# Mutating a minibinder against a gamma-glutamylcyclotransferase family protein

The target was a gamma-glutamylcyclotransferase family protein from Bacillaceae.

Target sequence: MFRNLLRGGDIKVRLVFCYGTLRHGESNHSVIKGAILRETTSWTKGTLYDTRNGYPALIESDEGKVYGEVYEVNEQHLERIDILEGFQEGRNHNLYDRIVRTIESKNGNYEAITYVMREPEDHFIEIEGGDWGLYRNKLS

Starting binder: QYFRGGSFEIELTDEEVGLESKIQIKKLPDGKYLAIPLIIFDDENGDMDAMSVEVTEEEIEEKVKEFKEKYEEKKKEREEQ

Predicted structure:
Amino acid sequence: MFRNLLRGGDIKVRLVFCYGTLRHGESNHSVIKGAILRETTSWTKGTLYDTRNGYPALIESDEGKVYGEVYEVNEQHLERIDILEGFQEGRNHNLYDRIVRTIESKNGNYEAITYVMREPEDHFIEIEGGDWGLYRNKLS
Amino acid sequence: QYFRGGSFEIELTDEEVGLESKIQIKKLPDGKYLAIPLIIFDDENGDMDAMSVEVTEEEIEEKVKEFKEKYEEKKKEREEQ
């Protein structure tokens, strides 16, 4: 009985690692309006790129560090995030793929949904330091 | 919002009725596009109308037009409440 300890709490809480436009103060943050901020500062391995299309991309890598925030989201939030990130199960070419990975913080680790691209395109620019917010501020 | 290249967005807002919206056009690796119209009601419920549709370059103008028409419909509905 995998849910007997959660009888009164069948509501699923999902965690999302936001490293780009969903972060607090970024252009798409309203998509997760009402989500609960769990970690202001967190990170995961990978390489961050500027796609030069107004949004970043995390490429999985054993090296590098990408900074972001962890949010608790409900099912409605997650559906909206999937739409925003261009992810749909069964589509031949998603904009981002949705995975679950370990996100680290000073307060511990989280298993969080993360939207990644499989590989960079030639025109992408690597963001040294792995922080979209700092990088975007330099562009303005 | 002038854009050169494959990806862009158009924002429409109305602060009096609390309506925030955008359509994002994002280029896919195969040369097609993803059209993502988002209409977000800036209220306590965080109501949002969103969809994602794969389109060709030729279909982009029509999708933007459809988005603008939808925005005006939603704005009118909110004004009449």

Nothing was measured in a lab; every structure and outcome here is a computed prediction.

## Candidate 1: Q24N

With Q24N introduced into the starting binder, predicted affinity fell sharply. Q24, on strand 2, had hydrogen-bonded to target N28. Asparagine keeps the amide but is one carbon shorter, so it may have lacked the reach. The complex could not be placed reliably, leaving its new contacts unknown.

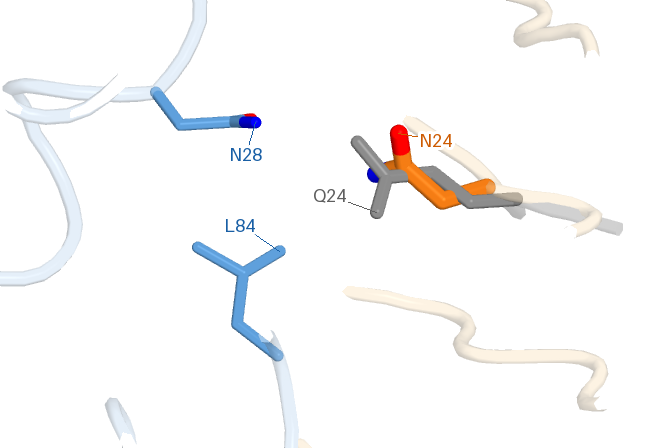
Q24N with target N28 and L84, showing the old side chain in gray, the new one in orange and target residues in blue. These views use one predicted model apiece and draw its polar contacts as dashes; the text follows the consensus of the predictions, so the two can differ.

## Candidate 2: Q24F

Binding was evaluated for Q24F, which was predicted neither to help nor to hurt. The ring gave up the hydrogen bond but lay against target N28 and L84, and the salt bridge to target K33 passed from binder D42 to D43. Packing apparently compensated, suggesting that reach mattered more than polarity. The parent was kept.

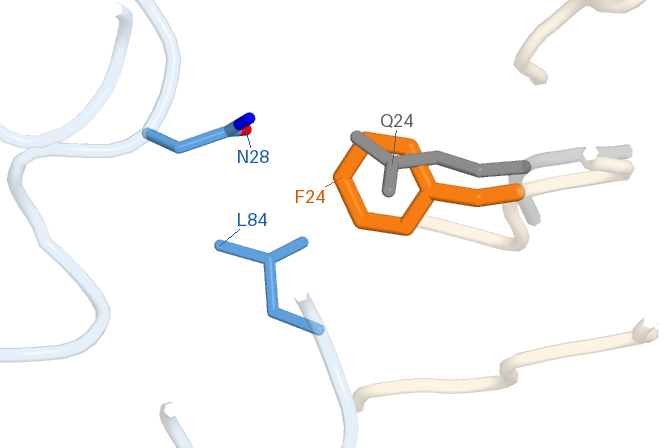
Q24F with target N28 and L84.

## Candidate 3: G46F

Where G46F was made in a binder loop, modelled affinity slipped. Glycine's backbone hydrogen bond to target R80 gave way to ring contacts with V31 and R80. Binder M48 shifted from target V31 to I83, and the D42 salt bridge disappeared. The added bulk seemed a poor trade for the original loop geometry.

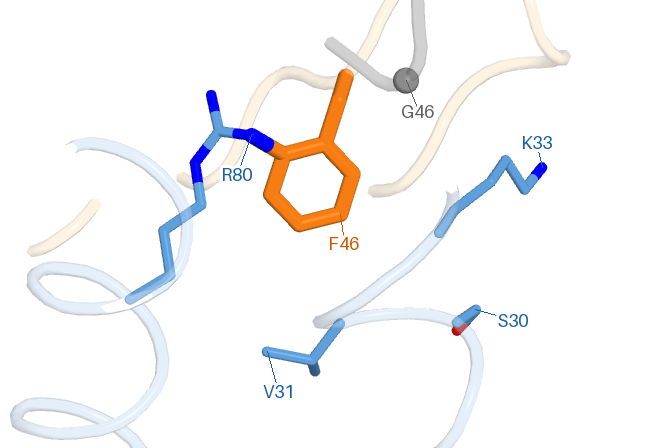
G46F with target S30, V31, K33 and R80.

## Candidate 4: G46A

With G46A introduced, computed affinity fell. Alanine touched target R80, but the backbone hydrogen bond and the D42 salt bridge were again lost. Since even a methyl group was costly, the loop may have needed a conformation that glycine adopts most easily.

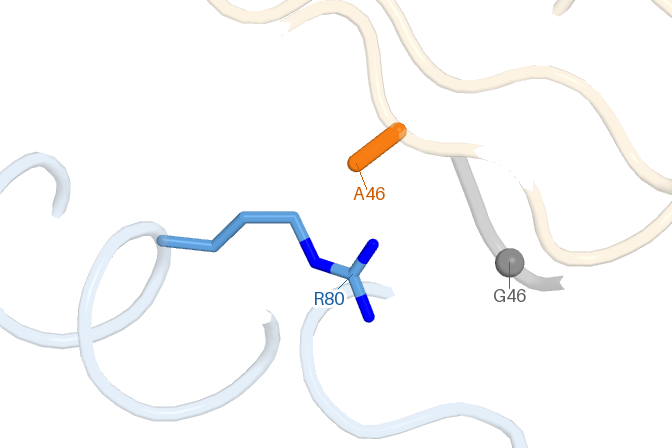
G46A with target R80, the old binder laid onto the new pose.

## Candidate 5: L34Q

Binding was evaluated for L34Q, which hurt it badly in the prediction. L34, on strand 3, had rested against target G86. Glycine leaves backbone exposed for a nonpolar neighbor to cover, a role that probably suited glutamine less well. No dependable pose emerged to confirm this.

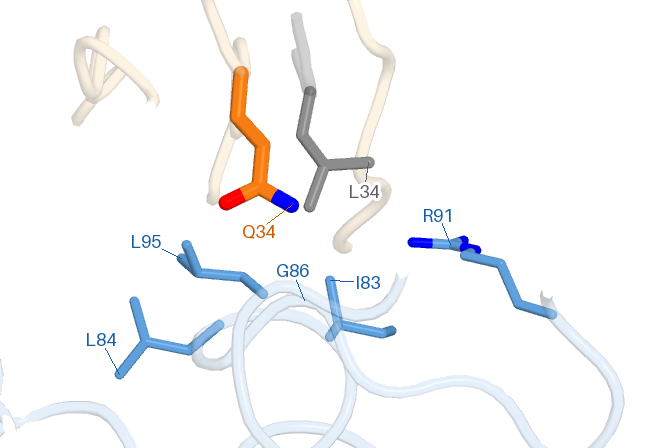
L34Q with target I83, L84, G86, R91 and L95.

## Candidate 6: D47E

Where D47E was made, predicted affinity dropped. This loop position only grazed target R80 with either acid, and the longer side chain gained no salt bridge. The contacts did not explain the loss.

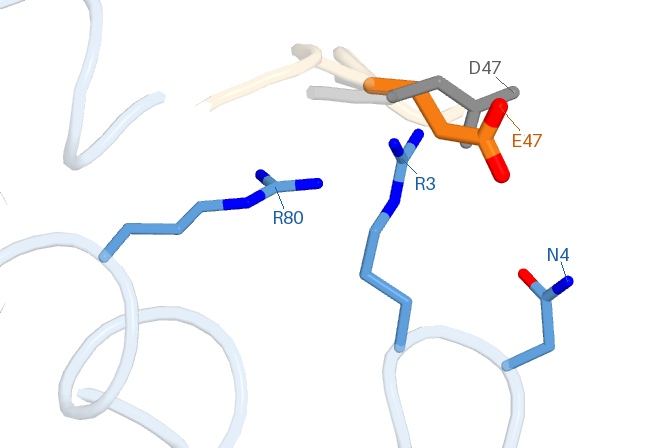
D47E with target R3, N4 and R80.

## Candidate 7: K26Y

With K26Y introduced on strand 2, modelled affinity declined. Lysine had laid its chain against target Y55 and L95 while hydrogen-bonding to the backbone of L84. Tyrosine kept the packing but lost that bond, and a new one from binder S7 to target Y55 apparently could not replace it.

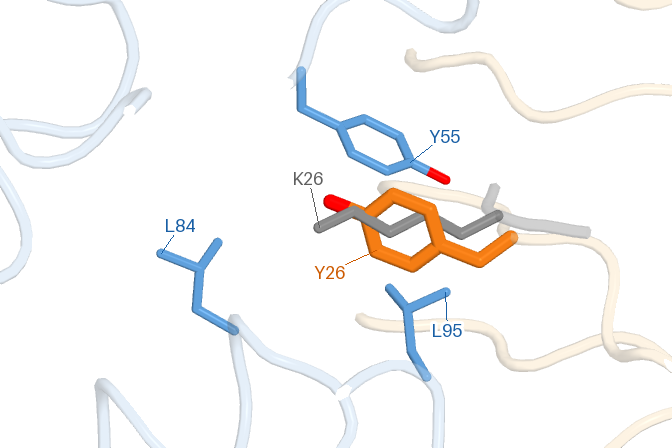
K26Y with target Y55, L84 and L95.

## Candidate 8: A50M

Binding was evaluated for A50M, which was predicted to help greatly. On strand 4, alanine had reached only target I83, whereas methionine contacted V31, R80, I83 and L84. Its long, flexible side chain probably filled a largely hydrophobic space between these helical residues. The gain came despite losing the salt bridge from binder D42 to target K33. This candidate became the parent.

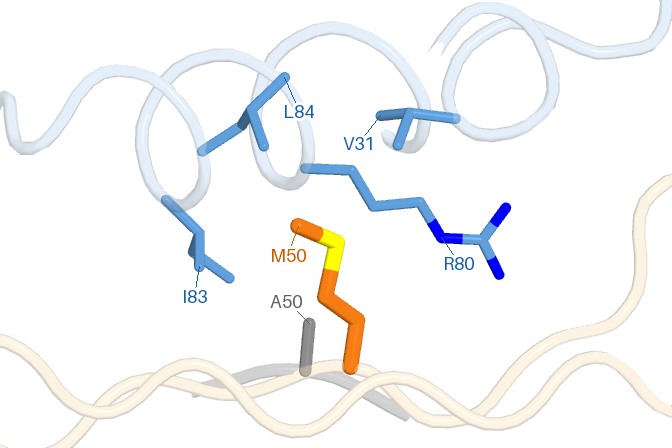
A50M with target V31, R80, I83 and L84.

## Candidate 9: L34Q

Where L34Q was made on the A50M parent, computed affinity slipped. Glutamine left target G86 and hydrogen-bonded to the backbone of I83. Binder R4 gained a hydrogen bond to target R52, as did binder G6 and S7 to target N53. However, binder K26, D30 and I36 lost their packing on target L95, H93 and I83, respectively. The extra polar bonds seemed not to repay that loss.

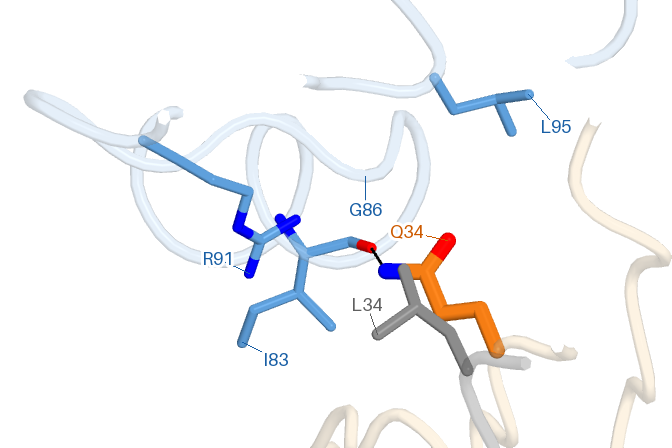
L34Q with target I83, G86, R91 and L95.

## Candidate 10: K27D

With K27D introduced, predicted affinity fell steeply. Binder K27 had only brushed target L95, and aspartate made similarly marginal contact with N53, Y55 and L95, so the contacts offered little explanation. Reversing the charge, or placing a poor strand former in strand 2, may have been responsible.

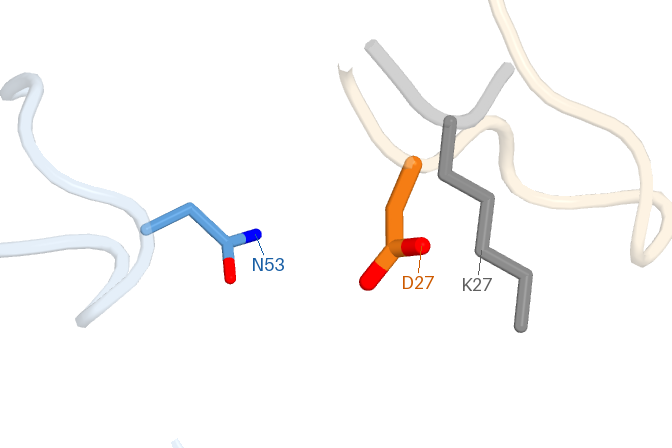
K27D with target N53.

## Candidate 11: E54F

Binding was evaluated for E54F, which hurt it severely in the model. On strand 5, glutamate had been in light contact with target R91. The ring packed against that arginine, but binder D30 left target H93, L34 left target G86, and M48 lost a backbone hydrogen bond to target R80. Replacing a complementary charge with bulk may have shifted the whole binder.

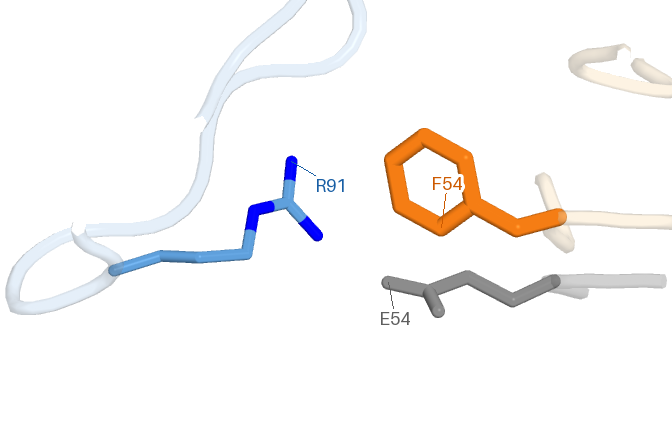
E54F with target R91.

## Candidate 12: K26P

Where K26P was made, expected affinity plunged. Proline retained target L95 but lost Y55 and the bond to the L84 backbone. Hydrogen bonds from binder K22 to target S27 and from binder Q24 to target N28 also vanished. Proline has no backbone NH for sheet pairing and probably distorted strand 2.

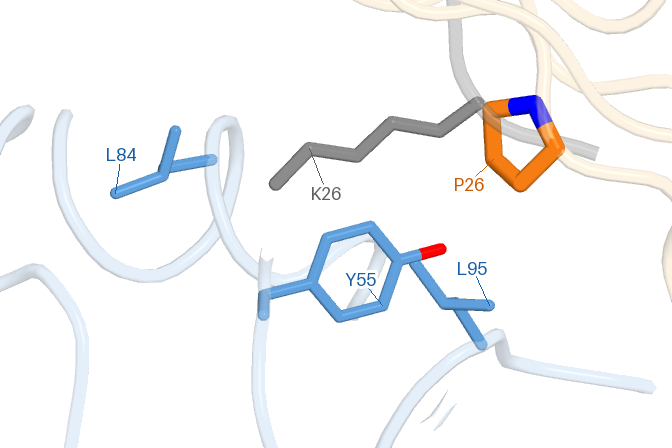
K26P with target Y55, L84 and L95.

## Candidate 13: L28P

With L28P introduced, computed affinity fell heavily. Proline still touched target L95, as leucine had, but nearby binder D30 lost target H93. The restricted backbone may have bent the end of strand 2 and redirected the following loop.

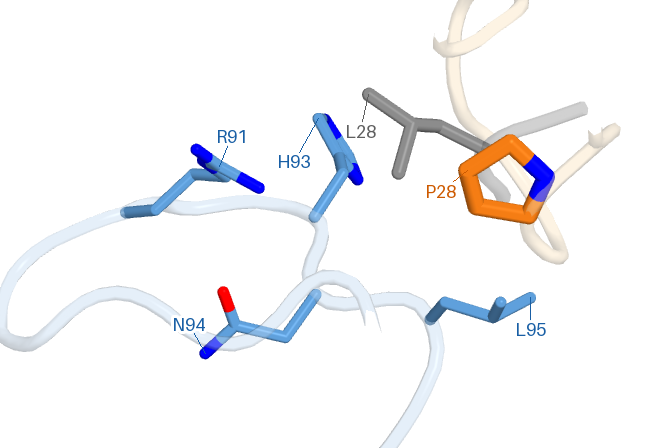
L28P with target R91, H93, N94 and L95.

## Candidate 14: K26N

Binding was evaluated for K26N, which was predicted to hurt. Asparagine hydrogen-bonded to target Y55 and touched L95, but missed the L84 backbone. Binder K22, Q24 and M48 also lost hydrogen bonds to target S27, N28 and R80, respectively. A short polar group evidently could not stand in for lysine's long reach.

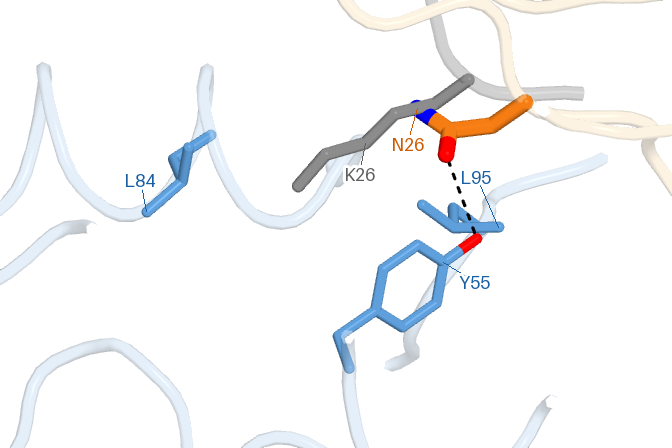
K26N with target Y55, L84 and L95.

## Candidate 15: K22H

Where K22H was made on strand 2, modelled affinity slipped. Lysine had hydrogen-bonded to both target N28 and the backbone of target S27, whereas histidine scarcely met N28. The shorter, stiffer side chain probably could not bring a donor to this loop.

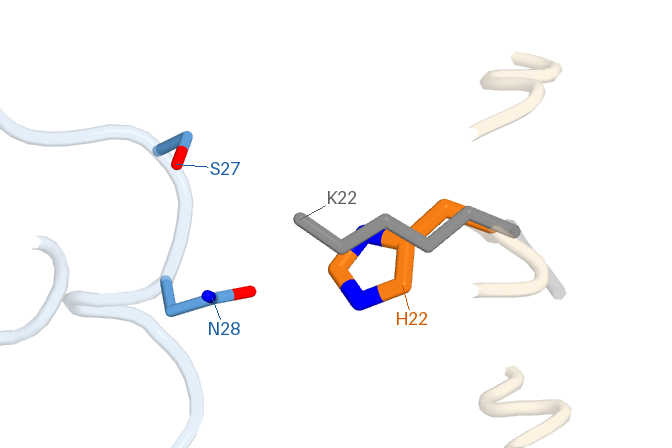
K22H with target S27 and N28.

## Candidate 16: K26Y

With K26Y introduced on the A50M parent, predicted affinity fell sharply. Tyrosine again packed against target Y55 and L95 without bonding to the L84 backbone, and binder Q24 lost its bond to target N28. Every replacement for K26 had forfeited the L84 bond, suggesting that it helped anchor the strand.

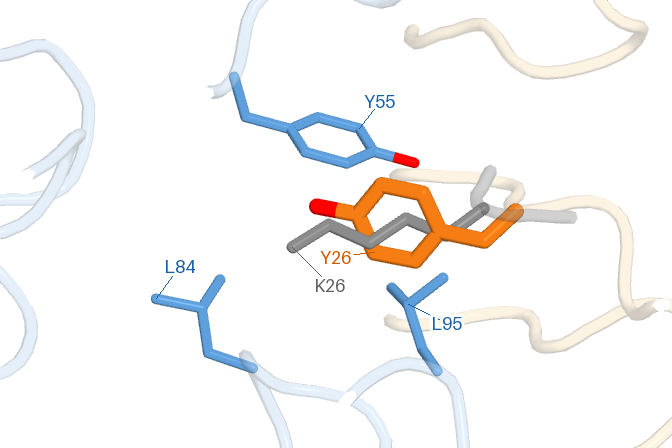
K26Y with target Y55, L84 and L95.

## Candidate 17: G6H

Binding was evaluated for G6H, which made essentially no predicted difference. Glycine and histidine both only skimmed target N53, so this loop position seemed to have room for a side chain but little use for this one. The parent was kept.

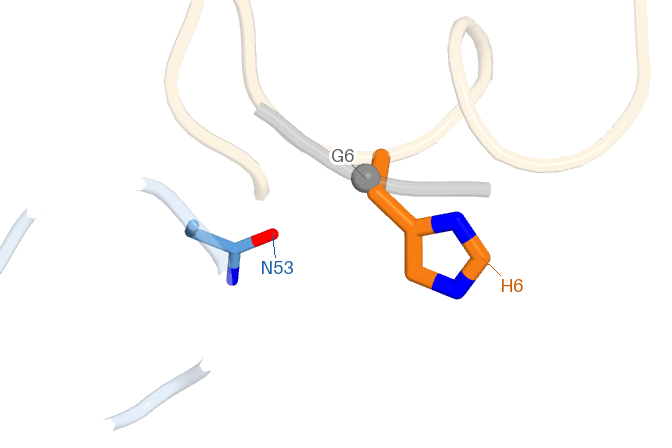
G6H with target N53.

## Candidate 18: M51Y

Where M51Y was made, computed affinity climbed, and the mutation was carried forward. Both residues at this loop position made only glancing contact with target I83, so direct contacts did not account for the gain. Tyrosine may have steadied the loop beside binder M50.

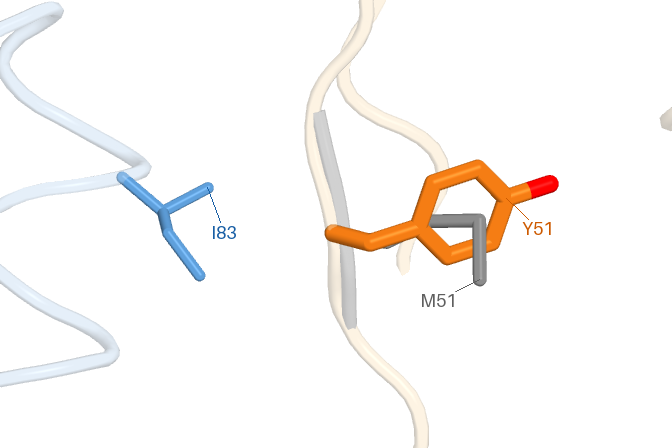
M51Y with target I83.

## The resulting design

The best design combined A50M and M51Y. It had a confidently modelled interface and was predicted to bind far better than the starting binder.

Final binder: QYFRGGSFEIELTDEEVGLESKIQIKKLPDGKYLAIPLIIFDDENGDMDMYSVEVTEEEIEEKVKEFKEKYEEKKKEREEQ

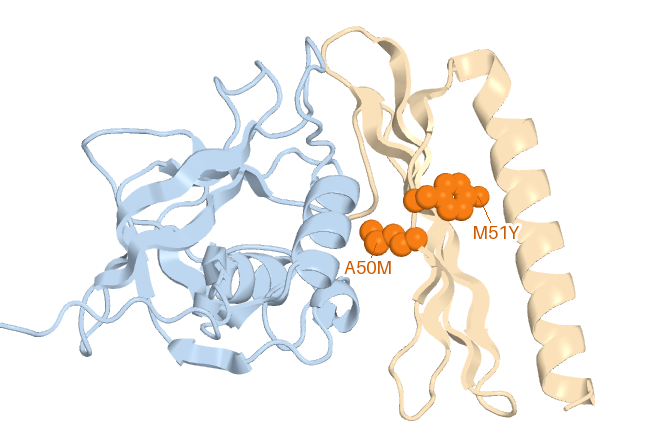
The whole final complex, with the target in pale blue, the binder in pale orange and side chains that differ from the start as orange spheres.

## What the predictions favored

The predictions favored hydrophobic coverage of the helical patch at target V31, R80, I83 and L84. Methionine at binder position 50 gave the largest gain, with M48 and I36 packing alongside. Leucine was preferred to glutamine at binder position 34, against target G86. Tyrosine was favored at 51 for reasons the contacts left unclear.

Along binder strand 2, long side chains were preferred: lysine at 22 for target S27 and N28, glutamine or phenylalanine at 24, and lysine at 26 to lie across target Y55 and L95 and bond to the L84 backbone. In the final model, binder L28 also covered target L95, P29 and D30 met target H93, and E54 formed a salt bridge with target R91. The salt bridge to target K33 appeared dispensable.

The predictions argued against proline at binder positions 26 and 28, shorter side chains at 22, 24 and 26, tyrosine at 26, aspartate at 27 and phenylalanine at 54. They also favored leaving the loop residues G46 and D47 alone. New contacts seldom paid off when established ones were lost across the interface.